# A nanobody against an Asp23/Gls24 stress protein, change by change

An aspartate, carrying its negative charge on a short loop between two strands, was the most distinctive residue of this site. It belonged to the target, an Asp23/Gls24 family envelope stress response protein from Actinomycetota. The site also offered an exposed strand edge and a patch of hydrophobic side chains.

Target sequence: MSHDGHLIEGAGGSIRISGEALAGLVVTAAELVDGARVRRPRRGLDVTVKDASVHVTVEVAARYGAVLPELGDAIQRSVTEALRAATGLEVDGVDVAIEELDR

Starting binder, a nanobody of 123 residues: EVQLVESGGGVVQPGGSLRLSCAASGFTFSNSLMYWYRQAAGIERELIASISDSGRTRYVDSVKGRFTISRDNSENTMYLQMNSLRAEDTGLYYCASLLVDDGGPYPDLWLYWGQGTLVTVSS

Computed backbone of the complex, before any changes:
Amino acid sequence: MSHDGHLIEGAGGSIRISGEALAGLVVTAAELVDGARVRRPRRGLDVTVKDASVHVTVEVAARYGAVLPELGDAIQRSVTEALRAATGLEVDGVDVAIEELDR
Amino acid sequence: EVQLVESGGGVVQPGGSLRLSCAASGFTFSNSLMYWYRQAAGIERELIASISDSGRTRYVDSVKGRFTISRDNSENTMYLQMNSLRAEDTGLYYCASLLVDDGGPYPDLWLYWGQGTLVTVSS
């Protein structure tokens, strides 16, 4: 490993993720899962950040015939990964509420 | 203006100790979520420790039991006590702050980071 004298180098920085962008990220990640749609993001989506963790509740409509526990697990994984990648926060939970079955 | 200034880096022998400091200004420190990251040459930046506004701490496995994160809200300063240092701990150490703005229907997130302080562990 080399010493290259970086004591005076480096720039501080900042990143802002707007609340709307964060909500859009969750919707997009949930809808990447085949068989899931988010129909009412304004009312059926909650995102809370507390104690260095993010928690999400998302309502989805599931395709008729979907295996619901498997669909729920896939949505949880997709949303969790997207949030970790975008924010670096721990994800303490993703609650998936299946409120409709699409025919 | 948000500023985060790391200090306390240096050269130390394996098994030695260092204490890093992060002086913060420009925001309400007591409400912030604070982090230490490190970056070794040729490796992606790694989150190694965090401390919440309520004082809850988390560590990655590679530093657990050797490093301790703490904060002093009266001095707007975060610390990283590093004990039992190893060659693989060599790297540039950054402090970072996450500010959460709950004013809208969803939280806005602001992540700030400093310029880093270099830690070298060599025999």

All structures and binding effects described here were computed, and none was measured. Numbering runs sequentially along each chain and follows no antibody scheme.

In the starting model, the binder's second complementarity-determining region (CDR2) gathered around that aspartate, target Asp51. Binder Leu109 and Leu111 of CDR3, with framework Trp113, paired backbone to backbone with target Ile17, Ile15 and Gly13. Each variant was made from the best design so far, called the incumbent, and compared with it. All changes were in the binder.

## 1. Positions 98 and 109

Per the model, changing leucine 98 to isoleucine and leucine 109 to phenylalanine moved binding sharply downward. In the incumbent's CDR3, Leu98 had rested against target Leu89, and Leu109 against target Leu22 and Thr87. The variant could not be placed reliably on the target. A rigid ring at 109 or a shifted branch at 98 may have spoiled the fit, but their effects could not be separated. Neither was kept.

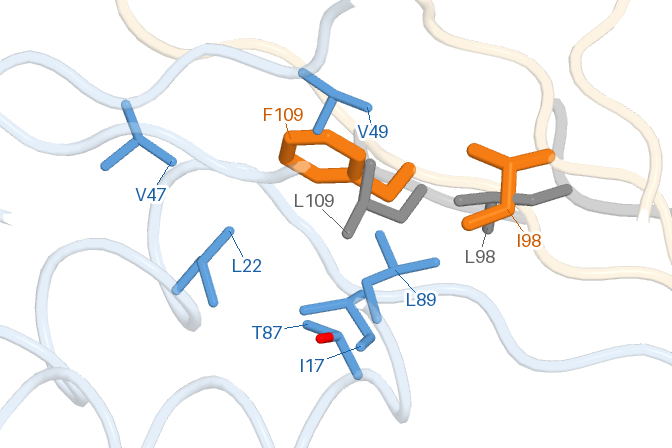
Leucine 98 to isoleucine and leucine 109 to phenylalanine, with old side chains gray, new ones orange, and target residues including Leu22, Thr87 and Leu89 blue. Throughout, dashed lines are the polar contacts of just the one model drawn; the text goes by what most predictions agree on, which may be fewer bonds.

## 2. Positions 58 and 108

With arginine 58 changed to leucine and aspartate 108 to glycine, the predicted interaction suffered. Binder Arg58, in CDR2, had formed a salt bridge with target Glu90 and a hydrogen bond with target Ser53; leucine only grazed Glu90. Binder Asp108, in CDR3, had paired with target Arg16, touched Ser18 and hydrogen-bonded to the Gly19 backbone; glycine kept only faint contact.

Binder Arg56 picked up a salt bridge to target Glu90, apparently too little compensation. Either change could have caused the decline, and the incumbent stayed.

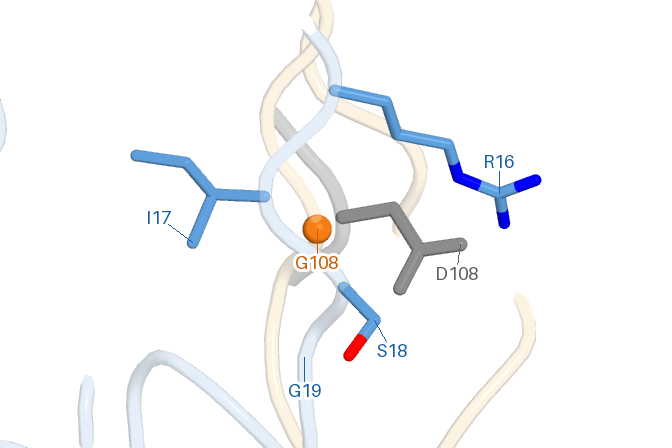
Aspartate 108 to glycine, beside target Arg16, Ser18 and Gly19.

## 3. Positions 100 and 109

On changing valine 100 to tyrosine and leucine 109 to tyrosine, predicted binding went far down. Binder Val100 had met target Val49, while Leu109 lay against target Leu22 and Thr87. No dependable complex emerged. Large rings with polar tips plausibly suited this surface less well than compact aliphatic groups, though neither change could be blamed alone. Both were dropped.

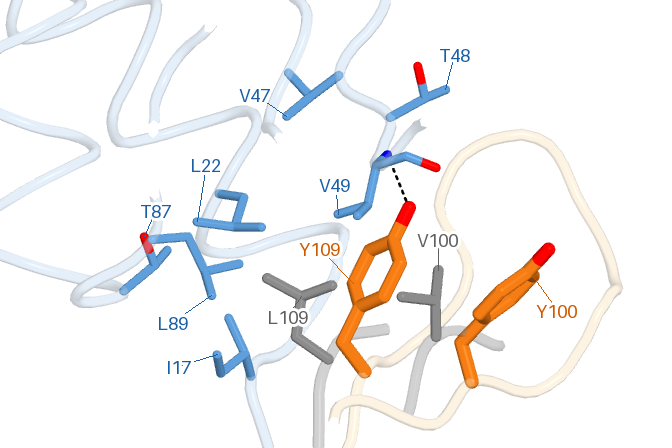
Valine 100 to tyrosine and leucine 109 to tyrosine, with target Leu22, Val49 and Thr87.

## 4. Position 110

Changing tryptophan 110 to leucine moved modelled binding neither appreciably up nor down. Both side chains lay against target Arg16. Arginine has a hydrocarbon stalk that a leucine can cover, so the large ring seemed unnecessary at this CDR3 position. With no gain to carry forward, the incumbent kept its tryptophan.

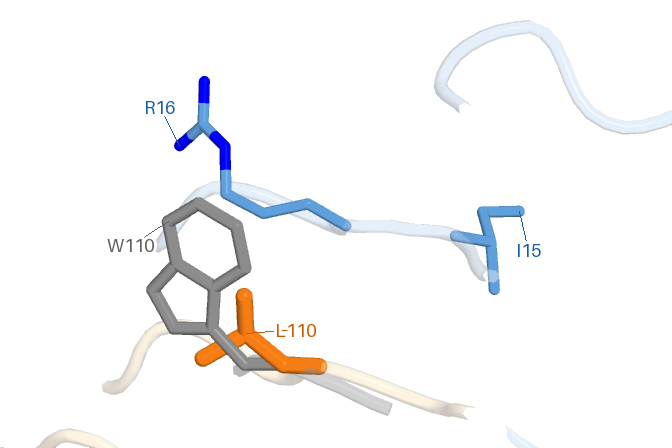
Tryptophan 110 to leucine, next to target Ile15 and Arg16.

## 5. Positions 108 and 110

When aspartate 108 went to tryptophan and tryptophan 110 to aspartate, the computed interaction suffered badly. Both original residues had contacted target Arg16, one by charge and the other by packing. The swap preserved net charge, yet yielded no trustworthy binding geometry and was discarded. Perhaps the acid could not do the same work from 110, or the ring found no room beside target Ser18 and Gly19.

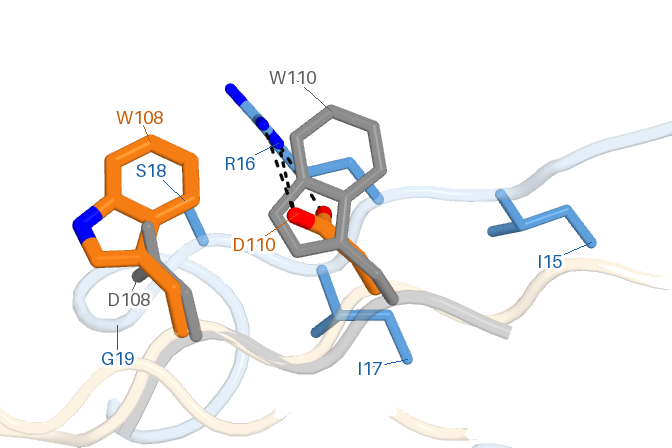
Aspartate 108 to tryptophan and tryptophan 110 to aspartate, along target Ile15 through Gly19.

## 6. Position 109

For leucine 109 to valine, predicted binding went down. Valine kept the backbone hydrogen bond to target Ile17 but no longer reached target Leu22 or Thr87. Elsewhere, binder Ser52 lost its packing against target Asp51. Valine is one carbon shorter than leucine, so the result suggested that side-chain reach mattered even with the backbone pairing intact. Leucine stayed.

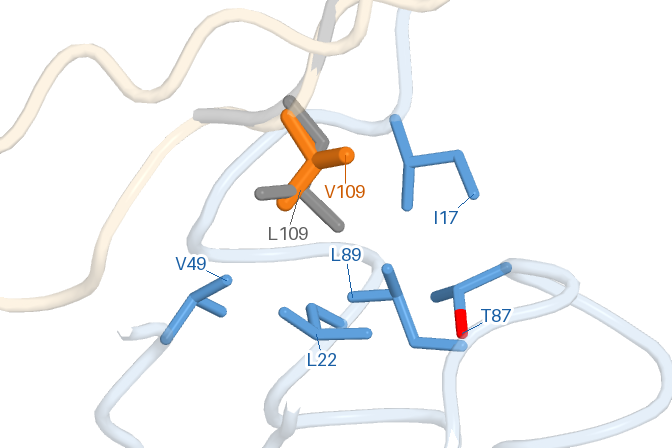
Leucine 109 to valine, among target Ile17, Leu22 and Thr87.

## 7. Position 33

Per the model, changing leucine 33 to valine moved binding upward. This CDR1 leucine had touched target Asp51 and Ala52, whereas valine touched only Ala52. Binder Tyr106 also lost a hydrogen bond to the backbone of target Pro41. These losses did not explain the gain, although a smaller side chain may have sat more easily against the target loop. The Val33 variant became the incumbent.

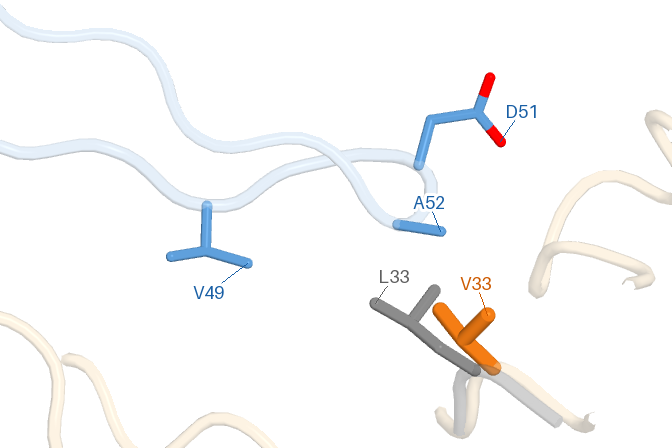
Leucine 33 to valine, near target Val49, Asp51 and Ala52.

## 8. Positions 58 and 106

With arginine 58 changed to lysine and tyrosine 106 to phenylalanine, the predicted interaction was essentially unaffected. Lysine preserved the salt bridge to target Glu90. In CDR3, phenylalanine gave up tyrosine's contact with target Glu20 but still covered Gly19, Ala23, Leu45 and Val47. Retaining the charge at one position and the ring at the other probably accounted for the tie. The incumbent stood.

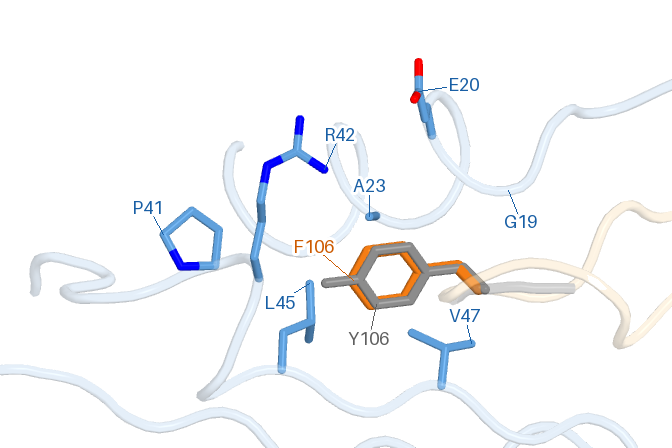
Tyrosine 106 to phenylalanine, with target Gly19, Ala23, Leu45 and Val47.

## 9. Position 32

On changing serine 32 to tyrosine, computed binding went up. Neither residue made a consistent contact with the target, so the interface offered no direct explanation. The ring might have influenced the shape of CDR1, but that remained a guess. Tyr32 was carried forward alongside Val33.

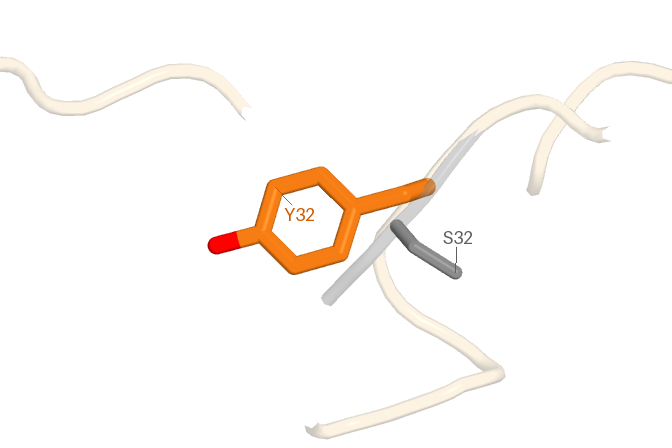
Serine 32 to tyrosine, with no target residue near enough to be drawn.

## 10. Positions 54 and 107

Changing serine 54 to lysine and proline 107 to leucine moved modelled binding steeply downward. Binder Ser54, in CDR2, had hydrogen-bonded to target Asp51, and Pro107, in CDR3, had sat against target Val47 and Val49. The variant had no convincing placement and was set aside.

Lysine might look attractive near an acid, but it is much longer than serine. Proline restricts the backbone, so its loss may have loosened CDR3. Either effect could have been responsible.

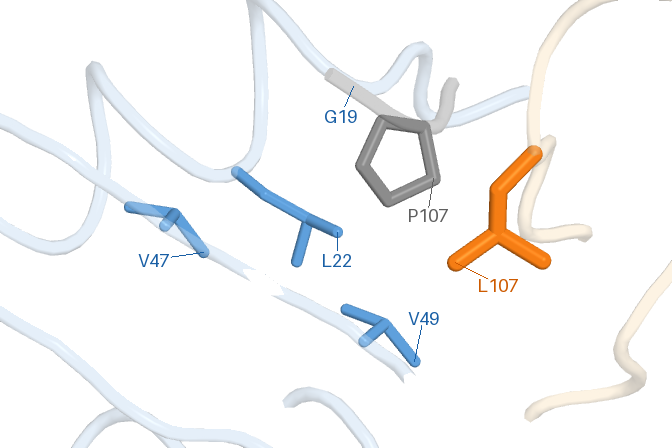
Proline 107 to leucine, beside target Leu22, Val47 and Val49.

## 11. Position 110

When tryptophan 110 went to glycine, the predicted interaction was largely unaffected. Packing against target Arg16 dwindled to a slight brush with it and Ile15. Binder Asp108 also lost its salt bridge to Arg16, and binder Ser54 its hydrogen bond to target Asp51. Together with the earlier leucine, this suggested that side chain 110 contributed little, and that those polar links were dispensable here. The incumbent was retained.

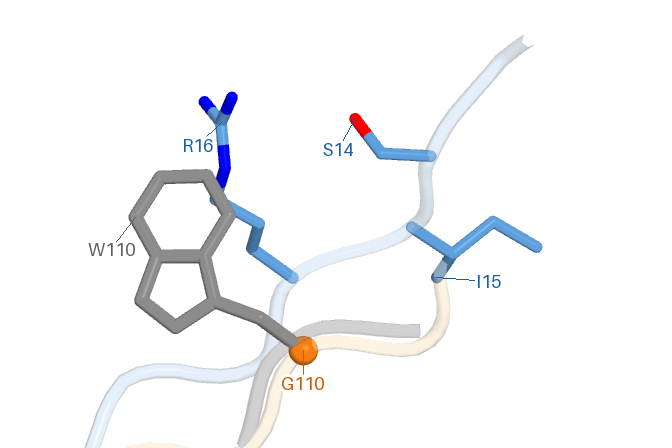
Tryptophan 110 to glycine, alongside target Ser14, Ile15 and Arg16.

## 12. Position 109

For leucine 109 to tyrosine, predicted binding went far down. The incumbent's leucine had nestled among target Leu22, Val49 and Thr87, and with tyrosine the model found no reliable arrangement. This change was therefore damaging even without the tyrosine at 100 that had accompanied it earlier. The space probably could not accept a long ring bearing a hydroxyl. Leucine remained.

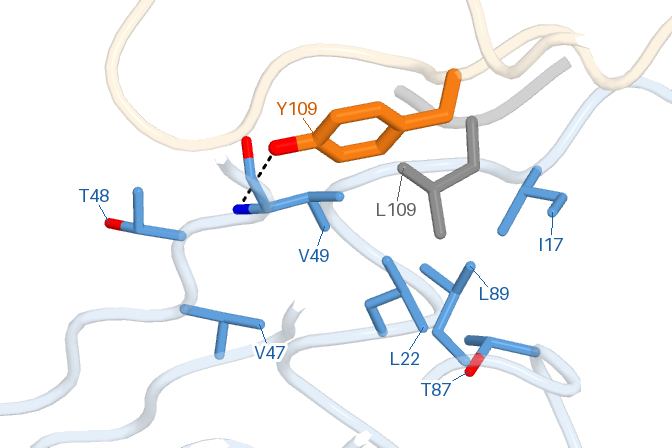
Leucine 109 to tyrosine, among target Leu22, Val49 and Thr87.

## 13. Position 109

Per the model, changing leucine 109 to alanine moved binding sharply downward. No credible complex was obtained, and the change was dropped. Alanine's methyl group presumably fell well short of target Leu22, Val49 and Thr87. With valine worse, and both alanine and tyrosine far worse, the position appeared to need a hydrophobic group close to leucine in size and shape.

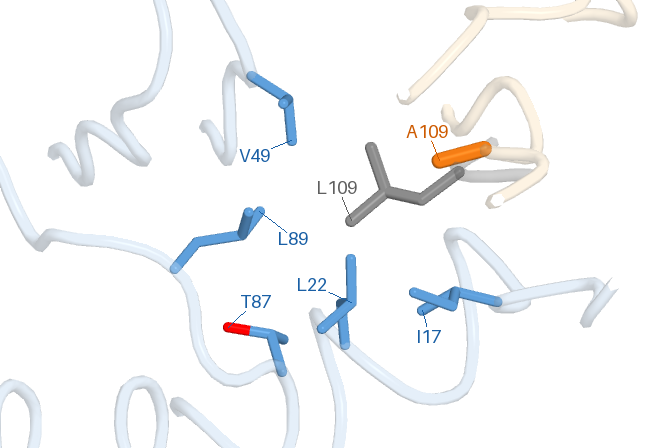
Leucine 109 to alanine, with target Ile17, Leu22, Val49 and Thr87.

## 14. Positions 35 and 53

With tyrosine 35 changed to methionine and aspartate 53 to serine, the computed interaction benefited. In CDR1, Tyr35 had only skimmed target Ala52 and Leu89, and methionine made no lasting contact. In CDR2, Asp53 had held its negative charge near target Asp51, whereas serine hydrogen-bonded to that residue through both backbone and side chain.

The neighbours rearranged too. Binder Val33 gained packing and a backbone hydrogen bond with target Asp51, and binder Leu98 reached target Ala52. Binder Ser52 and Ser54 lost their hydrogen bonds to Asp51, and Arg58 its packing against target Glu90. Relief of charge repulsion was a tempting explanation, but this pair could not establish it. Both changes entered the incumbent.

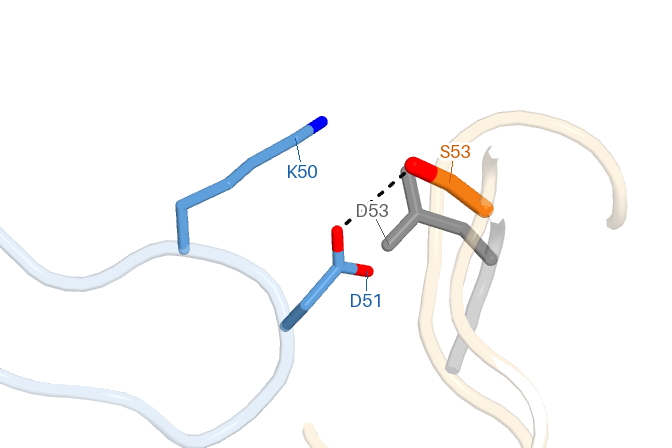
Aspartate 53 to serine, beside target Lys50 and Asp51.

## 15. Position 112

On changing tyrosine 112 to tryptophan, predicted binding stayed about where it was. Either ring, at the end of CDR3, leaned on target Ser14. The larger one found no additional partner, which probably explained why it brought no advantage. Tyrosine was kept.

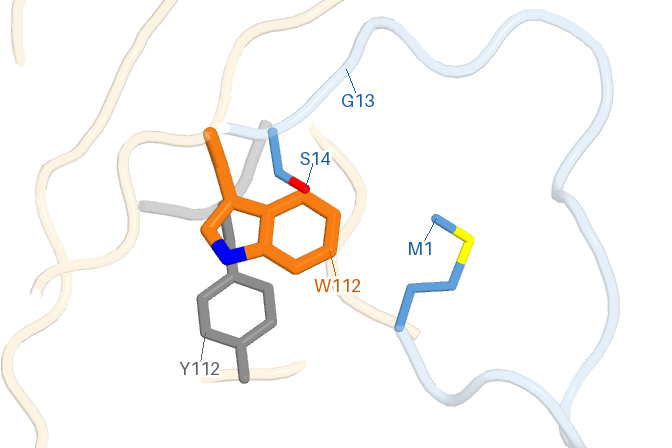
Tyrosine 112 to tryptophan, near target Gly13 and Ser14.

## 16. Position 58

Changing arginine 58 to serine moved modelled binding neither clearly up nor down. The salt bridge to target Glu90 disappeared, and serine made no regular contact in its place. Charged pairs can be worth little when water serves both partners nearly as well. This hinted that losing binder Asp108 had been the costlier change in variant 2, although the background and the replacement at 58 differed. Arg58 stayed.

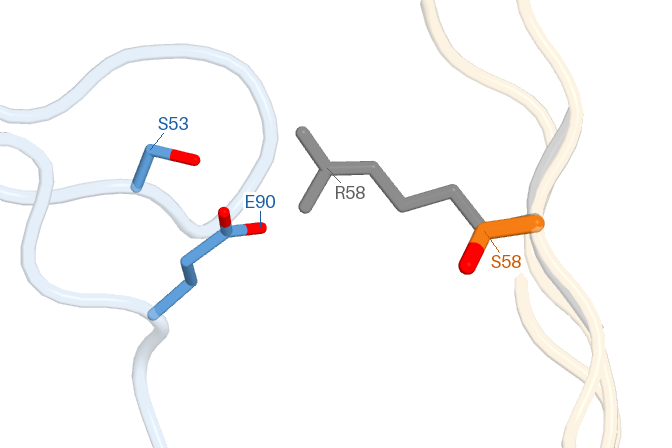
Arginine 58 to serine, with target Ser53 and Glu90.

## 17. Positions 33 and 106

When valine 33 went to leucine and tyrosine 106 to serine, the predicted interaction suffered heavily. Serine still touched target Gly19 and Val47, but lost tyrosine's packing against Ala23 and Leu45 and its hydrogen bond to the Arg42 backbone. Binder Leu33 contacted target Asp51 and Ala52 without valine's backbone hydrogen bond. Binder Leu98 left Ala52, while binder Pro105 gained a backbone bond to target Val47.

Stripping the ring from a hydrophobic patch was a plausible cause, but leucine at 33 had already fared worse than valine, so the blame could not be assigned to one change. Neither was adopted.

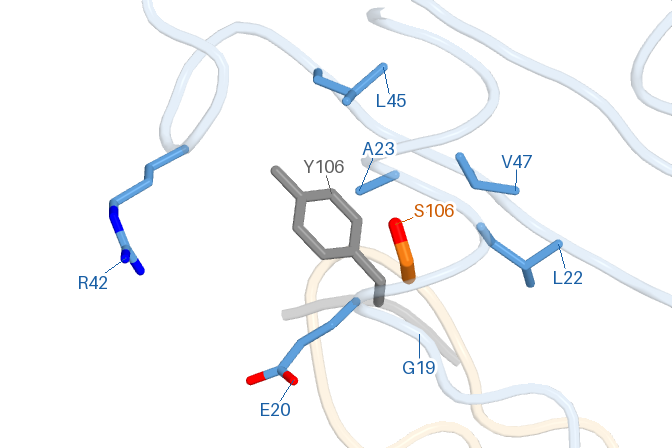
Tyrosine 106 to serine, with target Gly19, Ala23, Arg42, Leu45 and Val47.

## 18. Position 53

For serine 53 to aspartate, computed binding stayed roughly put. The hydrogen bonds from 53 to target Asp51 vanished and the binder shifted. Its Met35 now met target Ala52, and its Tyr37 touched target Gly88 and hydrogen-bonded to that backbone. Binder Val33 lost its backbone bond to Asp51, Ser52 its packing there, and Leu98 its contact with Ala52.

The new contacts may have offset the losses. Because restoring aspartate did not clearly undo the gain of variant 14, charge relief seemed an insufficient explanation, and Met35 probably contributed. The incumbent kept serine.

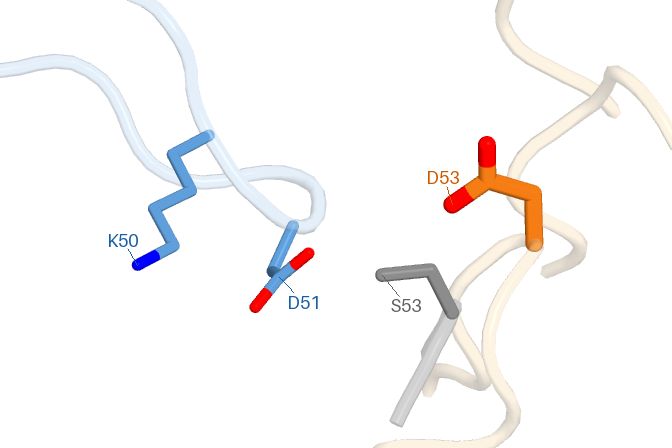
Serine 53 to aspartate, near target Lys50 and Asp51.

## The resulting design

The best design was variant 14, predicted to bind far better than the start and modelled with a confident interface. It carried serine 32 to tyrosine, leucine 33 to valine, tyrosine 35 to methionine and aspartate 53 to serine, leaving CDR3 as it began.

Final sequence: EVQLVESGGGVVQPGGSLRLSCAASGFTFSNYVMMWYRQAAGIERELIASISSSGRTRYVDSVKGRFTISRDNSENTMYLQMNSLRAEDTGLYYCASLLVDDGGPYPDLWLYWGQGTLVTVSS

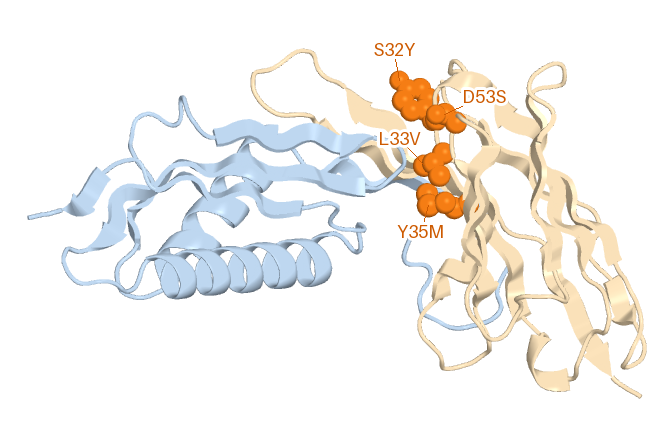
The whole final complex, with the target pale blue, the binder pale orange and side chains that differ from the start as orange spheres.

## What this target wanted from a binder

The predictions favored a binder that paired its backbone at 109, 111 and 113 with the target strand from Gly13 to Ile17, and covered the adjoining hydrophobic surface. Leucine at 109 was the clearest side-chain requirement. An aromatic ring at 106, proline at 107, aspartate at 108 and the original aliphatic residues at 98 and 100 also seemed worth preserving, though they were changed only in pairs.

Around target Asp51 and Ala52, the models preferred valine to leucine at binder position 33 and, with Met35 present, accepted serine or aspartate at 53. Binder Tyr32 helped without a steady target contact. Positions 58, 110 and 112 tolerated the single changes tried, so neither the salt bridge to target Glu90 nor extra bulk against Arg16 and Ser14 appeared important.

The predictions argued most firmly against shrinking binder Leu109 or replacing it with a ring, and more tentatively against disturbing the CDR3 stretch from 106 to 108.